The starting design is a nanobody modelled against a bacterial DUF2188 domain-containing protein.

Target sequence: MARKVYWVKPDTDQWKVEHNNVALSRHNTKSAAVDAGTKVAKDNQPSQLRVMKENGTFDYEYTYGDDPFPPKG

Starting nanobody: EVQLVESGGGLVQAGGSLRLSCAASGFTFSKHEMGWYRQAPGKQRVVVASILKSGGGGYPDSVKGRFTISRDNAKNTVYLQMNSLKPEDTAVYYCAKDADNDDEFSHWGQGTQVTVSS

Predicted structure:
């Protein structure tokens, strides 16, 4: 059961949702990229969303799947 | 046994189009991420498209807007529509399946040659 990894990374003046070295989407704000990345991670479980800071260093992550309290519906 | 069989490659003039197909067998196709990679002579194999099991596609900037990946789960087939082809797109194109036990592609087809002449 492989866990899929999705990144939210800064990219010039935008933010991208990236997976396996390809951009899935680009967004003008970090919060919009996190919203989109969260959706793709939840839709493709088991998964992990990894989020960078604006300076390109690691910020935080969320893990989806194998959760004893799975999200409703 | 996992099998991936690419087809649709050939010689095409710059600005032309090709549609690649990959027939897959030996696994539950609808549960797996699929991708297309290419390898030009003397270069490393690089991703040109991926498609999630949920249906979303991803592309590097070099092909975004020109290439479209799609899948037909009823036919166990993944496609790559390539438009506005450039000589730089000349390569062997490989279909790929994700691994069961990590977040990487682990199975590859034999490849299909795409040659774009100017």
């Amino acid at each position: 059961m492989a866990r899929k990894v999705y990144w939210v990374k800064p990219d010039t003046d935008q933010w991208k949702v990236e997976h396996n070295n390809v951009a899935l989407s680009r967004h003008n704000t970090k919060s919009a990229a996190v919203d989109a990345g969260t959706k793709v991670a939840k839709d493709n479980q088991p998964s992990q969303l990894r989020v960078m800071k604006e300076n390109g260093t690691f910020d935080y992550e969320y893990t989806y799947g194998d959760d004893p309290f799975p999200p409703k519906g | 046994e996992v099998q991936l069989v690419e087809s649709g490659g050939g010689l095409v003039q710059a600005g032309g189009s090709l549609r690649l197909s990959c027939a897959a067998s030996g696994f539950t196709f609808s549960k797996h991420e699929m991708g297309w990679y290419r390898q030009a002579p003397g270069k490393q194999r690089v991703v040109v498209a991926s498609i999630l099991k949920s249906g979303g596609g991803g592309y590097p900037d070099s092909v975004k807007g020109r290439f479209t990946i799609s899948r037909d789960n009823a036919k166990n087939t993944v496609y790559l529509q390539m438009n506005s082809l450039k000589p730089e797109d000349t390569a062997v194109y490989y279909c790929a399946k994700d691994a069961d036990n990590d977040d990487e592609f682990s199975h590859w087809g034999q490849g299909t040659q795409v040659t774009v002449s100017s």

Residues are numbered sequentially along each chain, not by an antibody scheme. Every structure and binding effect here comes from computation rather than experiment.

The nanobody lies across the target's strands, nearby loops and the end of a helix. In its CDR2 loop, Leu52, Lys53 and Ser54 gather around target Asn44, while Tyr59 pairs backbone to backbone with target Ala23. From CDR1, Glu33 hydrogen-bonds to target His19 and Asn20. From CDR3, Asp98 and Asp103 form salt bridges with target Lys4. The framework joins in, with Val47 against target Val22 and Asp61 paired with target Arg26.

Each variant swaps residues in the binder and is compared with the current lead, the best design so far.

Gly56 in CDR2 has no lasting contact with the target. What happens if we swap Gly56 to Leu?

Prediction: The swap is predicted to boost binding. Leu56 rests against target Leu24 and Val40, and elsewhere binder Glu33 gains a salt bridge to target Lys4. The likely benefit is that leucine covers a hydrophobic patch between strand and helix that glycine, having no side chain, cannot reach. This variant becomes the current lead.

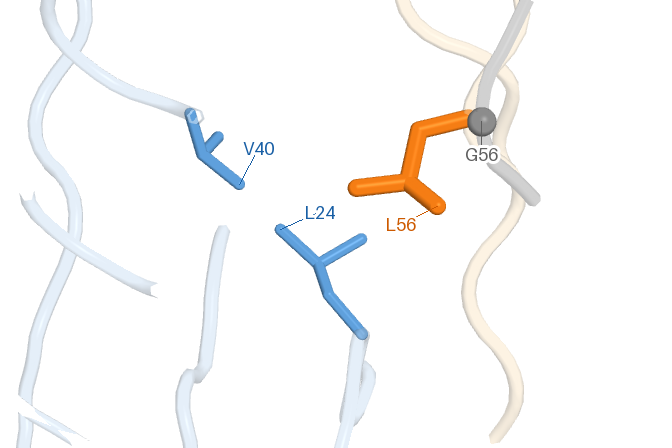
Gly56 to Leu is shown beside target Leu24 and Val40, with the old residue in gray, the new side chain in orange and target residues in blue. Here and below, any dashes link polar atoms that lie close in one sampled model; the text follows the consensus of the predictions, so the two can differ.

Leu52 sits against target Tyr6 and Asn44, while Gly58 just brushes target Val22, Ala23 and Leu24. How does Leu52 to Ser together with Gly58 to Leu fare?

Prediction: The predicted effect is strongly negative, and the binder can no longer be placed reliably. Serine may give up useful packing, or leucine may crowd the target strand, but this pair cannot separate the two.

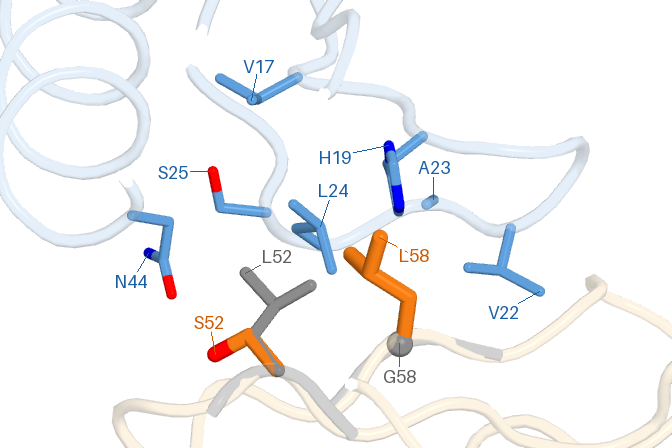
Leu52 to Ser and Gly58 to Leu are overlaid on the earlier pose, near target His19, Val22, Ala23, Leu24 and Asn44.

Asp100 in CDR3 shares a backbone hydrogen bond with target Ala2. Does Asp100 to Glu, which keeps the charge and adds a carbon, make a difference?

Prediction: It is predicted to diminish binding. Glu100 keeps the same backbone bond, so the contacts do not explain the loss.

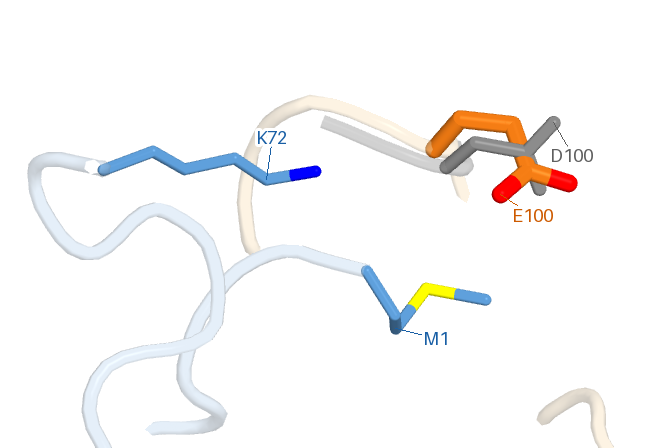
Asp100 to Glu appears with target Met1 and Lys72.

Ser50 in CDR2 makes only glancing contact with target Val22. What should we expect from Ser50 to Asn?

Prediction: The swap is predicted to be harmless, with no clear gain. Asn50 hydrogen-bonds to the backbone of target His19, and binder Pro60 settles against target Val22. A polar group must give up water to make such a bond, which may cancel the benefit. The current lead keeps Ser50.

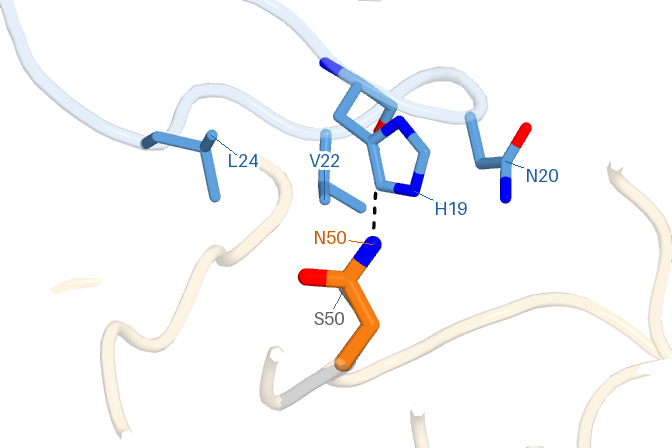
Ser50 to Asn is drawn among target His19, Asn20, Val22 and Leu24.

Return to Leu52, which leans on target Tyr6 and Asn44. What about Leu52 to Thr, a smaller, branched residue?

Prediction: The predicted effect is about neutral. Thr52 only grazes target Tyr6, His19, Val40 and Asn44. Elsewhere, binder Glu33 gains contacts with target Lys4 and Asn20, and binder Phe105 meets that same asparagine, while binder Asp103 loses its hydrogen bond to it. These adjustments may offset the looser fit. Leu52 stays.

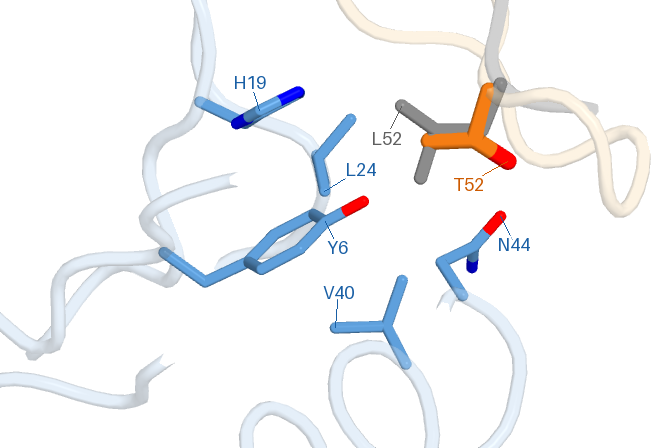
Leu52 to Thr is shown with target Tyr6, His19, Leu24, Val40 and Asn44.

Now put an aromatic ring in that spot beside target Tyr6 and Asn44. How does Leu52 to Phe compare?

Prediction: Binding is predicted to diminish sharply, and no dependable pose emerges. Since leucine and threonine are both accommodated, the rigid ring is probably too bulky for the space.

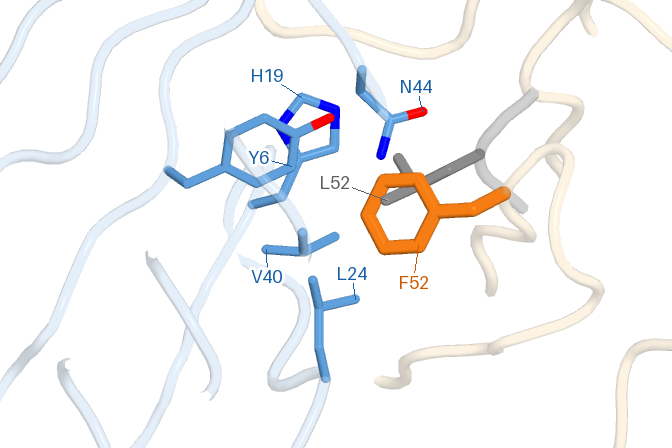
Leu52 to Phe is drawn near target Tyr6, His19, Leu24, Val40 and Asn44.

Gly58 lies lightly along target Val22, Ala23 and Leu24, all hydrophobic. What does Gly58 to Trp do?

Prediction: This swap is predicted to be very harmful, leaving the binder without a convincing placement. Glycine probably lets CDR2 approach the strand closely, and hydrophobic neighbours are no help to a side chain that has no room.

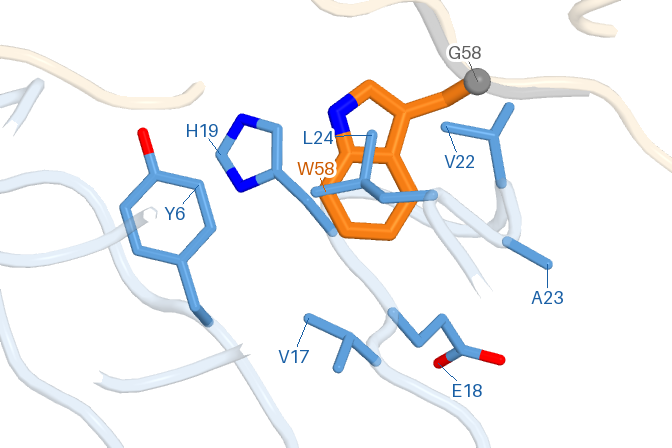
Gly58 to Trp is laid onto the earlier pose, near target His19, Val22, Ala23 and Leu24.

Leu56 covers target Leu24 and Val40, and Asn101 in CDR3 skims target Ala2. What follows from Leu56 to Tyr with Asn101 to Leu?

Prediction: The pair has a large negative predicted effect. Tyr56 still meets target Val40 and hydrogen-bonds to target Asp43, but no longer covers target Leu24. Leu101 makes faint contact with target Asn21. Binder Asp100 loses its bond to target Ala2, and binder Asp103 loses its packing against target Lys4 and its bond to target Val5. A loosened CDR3 may outweigh the new hydrogen bond, though either swap could be responsible.

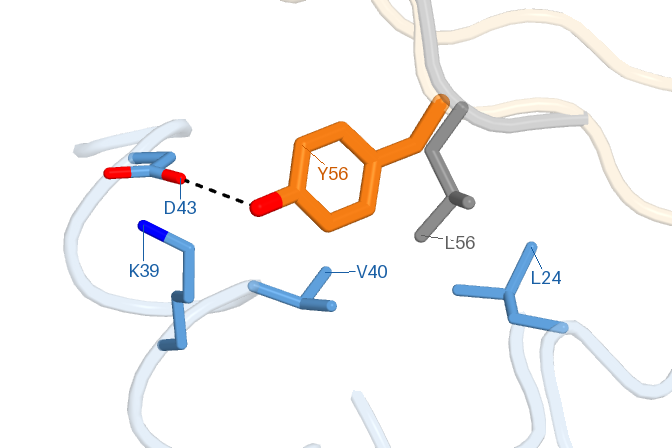
Leu56 to Tyr appears beside target Leu24, Lys39, Val40 and Asp43.

Asp100 holds target Ala2 through its backbone. What if its side chain turns hydrophobic, with Asp100 to Leu?

Prediction: The swap is predicted to diminish binding greatly. Leu100 lies against target Lys4, and the bond to target Ala2 is gone. Over in CDR2, Leu52 and Ser54 lose contacts with target Asn44, and Lys53 loses its bond to the backbone of target Gln45. A change in CDR3 seems able to unsettle the other side of the interface.

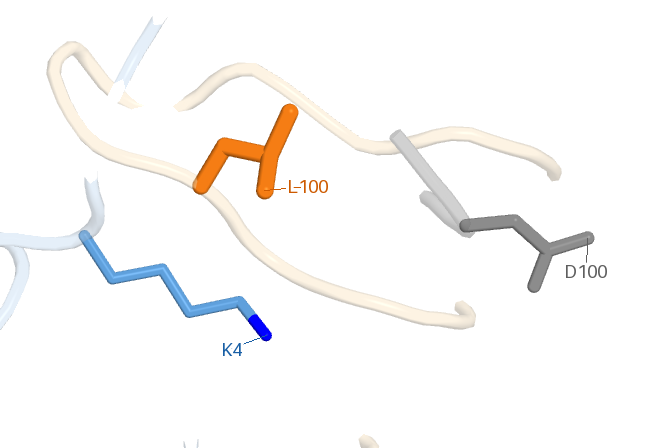
Asp100 to Leu is shown by target Lys4, with the old binder laid onto the new pose.

Ser54 hydrogen-bonds to target Asn44 through both backbone and side chain, and Asp100 has its backbone link to target Ala2. How do Ser54 to Gln and Asp100 to Met work out together?

Prediction: They are predicted to be very harmful. Those bonds vanish, leaving Gln54 loosely beside target Asp43 and Asn44, and Met100 just reaching target Lys4. Binder Leu52 loses its packing with target Tyr6 and Asn44, as does binder Glu33 with target His19. Glutamine may be too long to reproduce serine's bonds, but replacing Asp100 is costly in other variants, so the blame cannot be assigned.

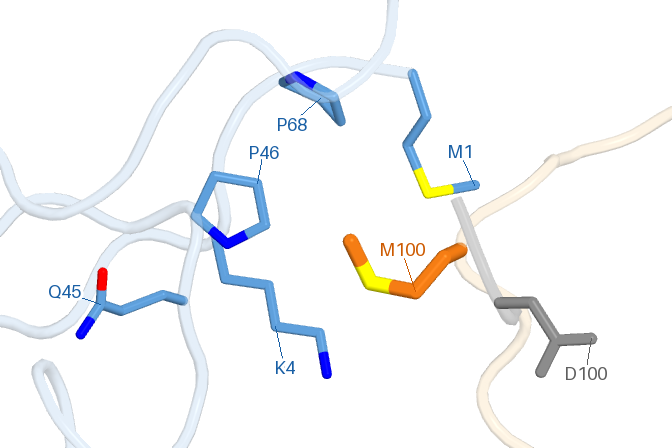
Asp100 to Met is drawn with target Met1, Lys4, Gln45, Pro46 and Pro68, the old binder overlaid on the new pose.

Consider Gly58 again, in light contact with target Val22, Ala23 and Leu24. Where does Gly58 to Tyr leave us?

Prediction: The predicted effect is strongly negative. Tyr58 presses against target His19, Val22 and Leu24 and hydrogen-bonds to target Asn20. Binder Glu33 and Lys53 gain bonds to target Asn20 and Asn44, respectively. Yet Glu33 loses its salt bridge to target Lys4 and its packing with target His19, and binder Val47 comes off target Val22. The ring apparently makes its contacts by displacing more valuable ones.

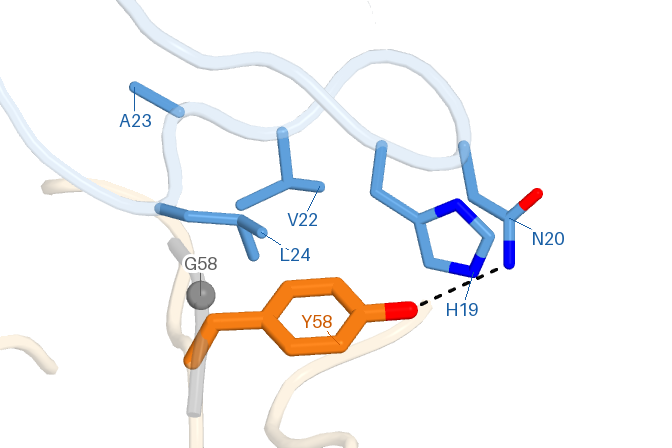
Gly58 to Tyr is shown among target His19, Asn20, Val22, Ala23 and Leu24.

Glu104 in CDR3 has no consistent partner on the target. What comes of shortening it, Glu104 to Asp?

Prediction: The swap is predicted to be helpful. Asp104 only brushes target Asn20, so the contacts offer little explanation, although an effect on the loop's shape is possible. The current lead now carries Leu56 and Asp104.

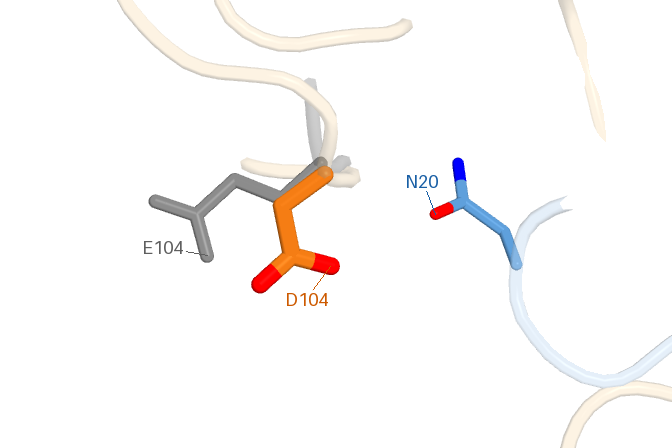
Glu104 to Asp appears next to target Asn20.

In the current lead, Asp103 rests on target Lys4 and hydrogen-bonds to target Asn20 and the backbone of target Val5. What is the effect of Asp103 to His?

Prediction: Binding is predicted to diminish severely. His103 finds no stable contact, and the pose shifts. Binder His32, Leu52 and Lys53 lose contacts with target Met1, Asn44 and Gln45, respectively. A compact carboxylate suits a site with hydrogen-bond donors and a nearby lysine, and it probably anchors CDR3 in a way the ring cannot.

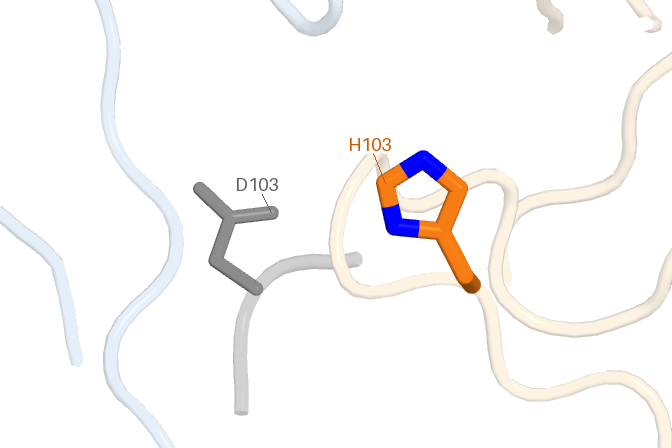
Asp103 to His is shown with the old binder laid onto the new pose and no target residue close enough to draw.

Gly58 skirts target Val22, Ala23 and Leu24, and Asp102 in CDR3 grazes target Ala2. How about Gly58 to Ala with Asp102 to Asn?

Prediction: The combination is predicted to be very harmful. Ala58 meets target Val22 and Leu24, Asn102 sits loosely by target Ala2 and Lys4, and binder Asp103 gains a salt bridge to that lysine. However, binder Tyr59 loses its backbone pairing with target Ala23. Even a methyl group may push the backbones apart, which would fit the other swaps at 58, but Asn102 could also contribute.

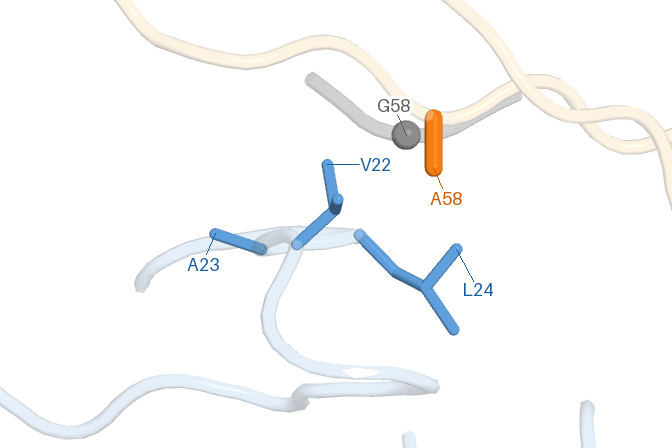
Gly58 to Ala is drawn beside target Val22, Ala23 and Leu24.

Leu52 still nestles against target Tyr6 and Asn44. What would you expect of Leu52 to Trp?

Prediction: The predicted effect is heavily negative, with no trustworthy pose. As with phenylalanine, the likely problem is more bulk than the site can hold.

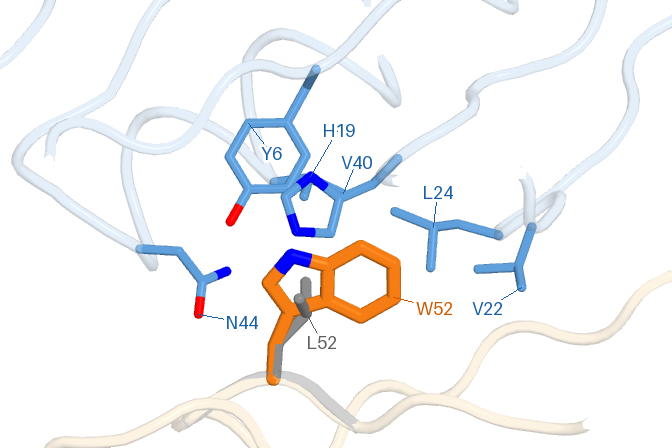
Leu52 to Trp is overlaid on the earlier pose, near target Tyr6, His19, Val40 and Asn44.

With Asp104 now in the loop, Asp100 keeps its backbone bond to target Ala2. How does Asp100 to Glu behave in this setting?

Prediction: Here it is predicted to diminish binding by a wide margin. Glu100 loses the backbone bond and only skims target Met1 and Ala2. Since every replacement at 100 comes with a loss, even when the charge is kept, aspartate's short side chain may help shape the loop.

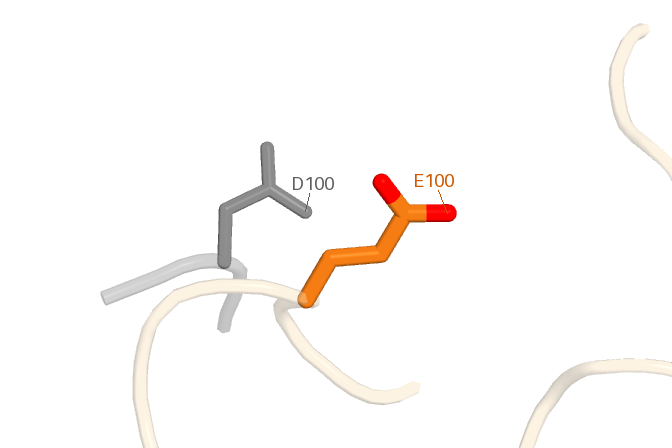
Asp100 to Glu is shown with no target residue near enough to draw.

Gly57 in CDR2 makes slight contact with target Leu24. Does Gly57 to Ala change anything?

Prediction: The predicted effect is negative. Ala57 has the same slight contact, so the interface gives no clear reason. The loop may need a backbone conformation that glycine adopts more easily.

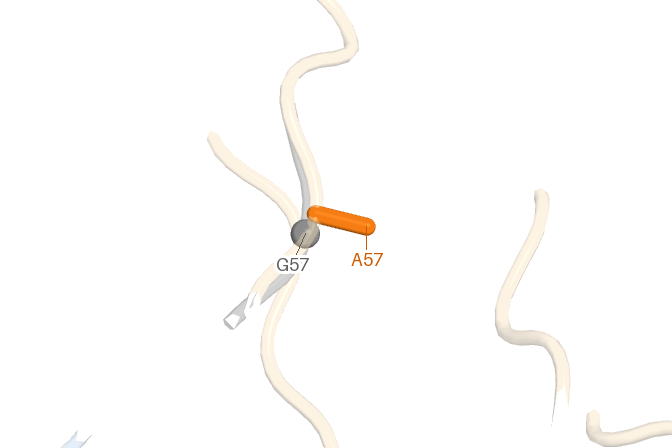
Gly57 to Ala appears without any target residue in drawing range.

Asn101 lightly touches target Ala2, while Asp103 engages target Lys4, Val5 and Asn20. What if Asn101 to Glu and Asp103 to Ile move the negative charge along the loop?

Prediction: This variant is predicted to be highly harmful. Neither new residue keeps hold of the target. Binder Pro60 gains contact with target Val22, but binder His32, Lys53 and Ser54 lose contacts with target Met1, Gln45 and Asn44, respectively. Isoleucine's side chain cannot hydrogen-bond, and the histidine variant suggests that losing Asp103 is enough, although Glu101 is not tested alone.

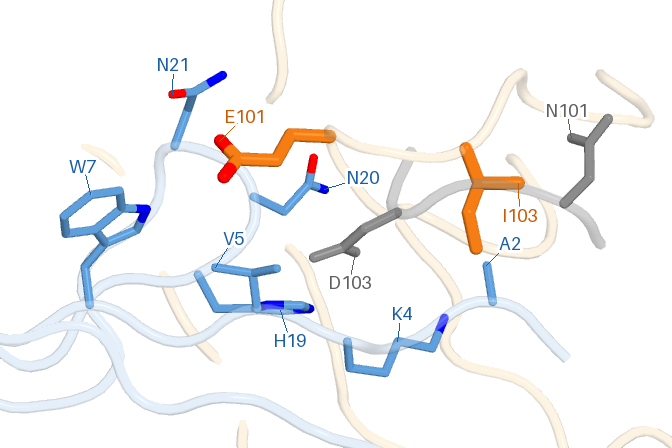
Asn101 to Glu and Asp103 to Ile are drawn with target residues including Ala2, Lys4, Val5 and Asn20.

Ala99 in CDR3 just reaches target Ala2, and Asp104 brushes target Asn20. What results from Ala99 to Ser with the charge reversal Asp104 to Lys?

Prediction: The pair is predicted to boost binding, and it becomes the current lead. Ser99 and Lys104 keep the same light contacts, while binder Asp103 adds a hydrogen bond from its backbone to target Asn20. The swaps may seat CDR3 more favorably, but neither can be credited alone.

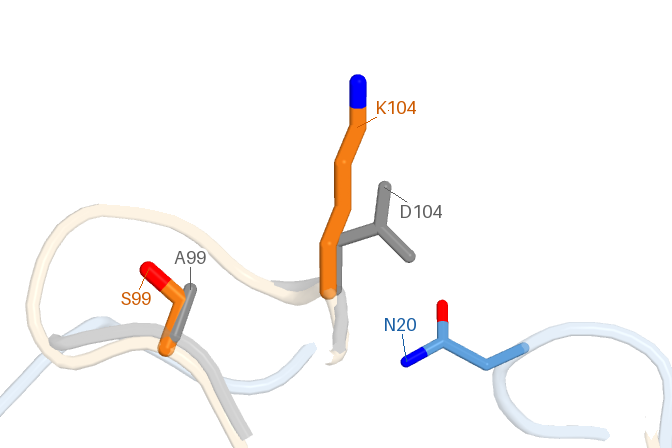
Ala99 to Ser and Asp104 to Lys are shown with target Asn20.

This variant ranks best overall. Relative to the start it carries Gly56 to Leu, Ala99 to Ser and Glu104 to Lys. Their combined predicted effect is strongly positive, and the interface is modelled with confidence.

Final nanobody: EVQLVESGGGLVQAGGSLRLSCAASGFTFSKHEMGWYRQAPGKQRVVVASILKSGLGGYPDSVKGRFTISRDNAKNTVYLQMNSLKPEDTAVYYCAKDSDNDDKFSHWGQGTQVTVSS

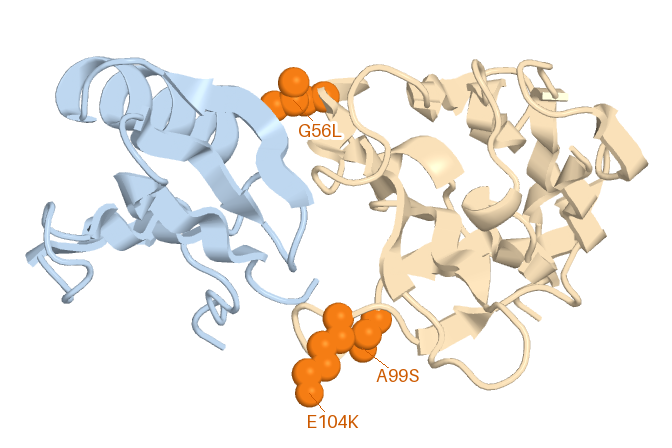
The whole final complex has the target in pale blue and the binder in pale orange, with binder Leu56, Ser99 and Lys104 as orange spheres.

So what does this target want from a binder? In CDR2, the predictions favor leucine at 56 to cover target Leu24 and Val40, and a modest branched side chain, leucine or threonine, at 52 beside target Tyr6. They favor keeping Lys53 and Ser54 at target Asn44 and Gln45, and glycines at 57 and 58, next to the backbone pairing of binder Tyr59 with target Ala23.

They also favor aspartate at binder position 103, bonding to target Val5 and Asn20, and at 100, where its role may be structural. Binder Glu33 and Asp98 meet the charge of target Lys4, binder Asp61 pairs with target Arg26, and binder Val47 covers target Val22, though no variant tests these positions. The lightly engaged binder positions 99 and 104 have room for change, with serine and lysine the best combination tried.

The predictions argue against aromatic rings at 52, added side chains at 57 or 58, and replacing Asp100 or Asp103. Above all, they disfavor new contacts that come at the expense of the existing network around target Lys4, Ala23 and Asn44.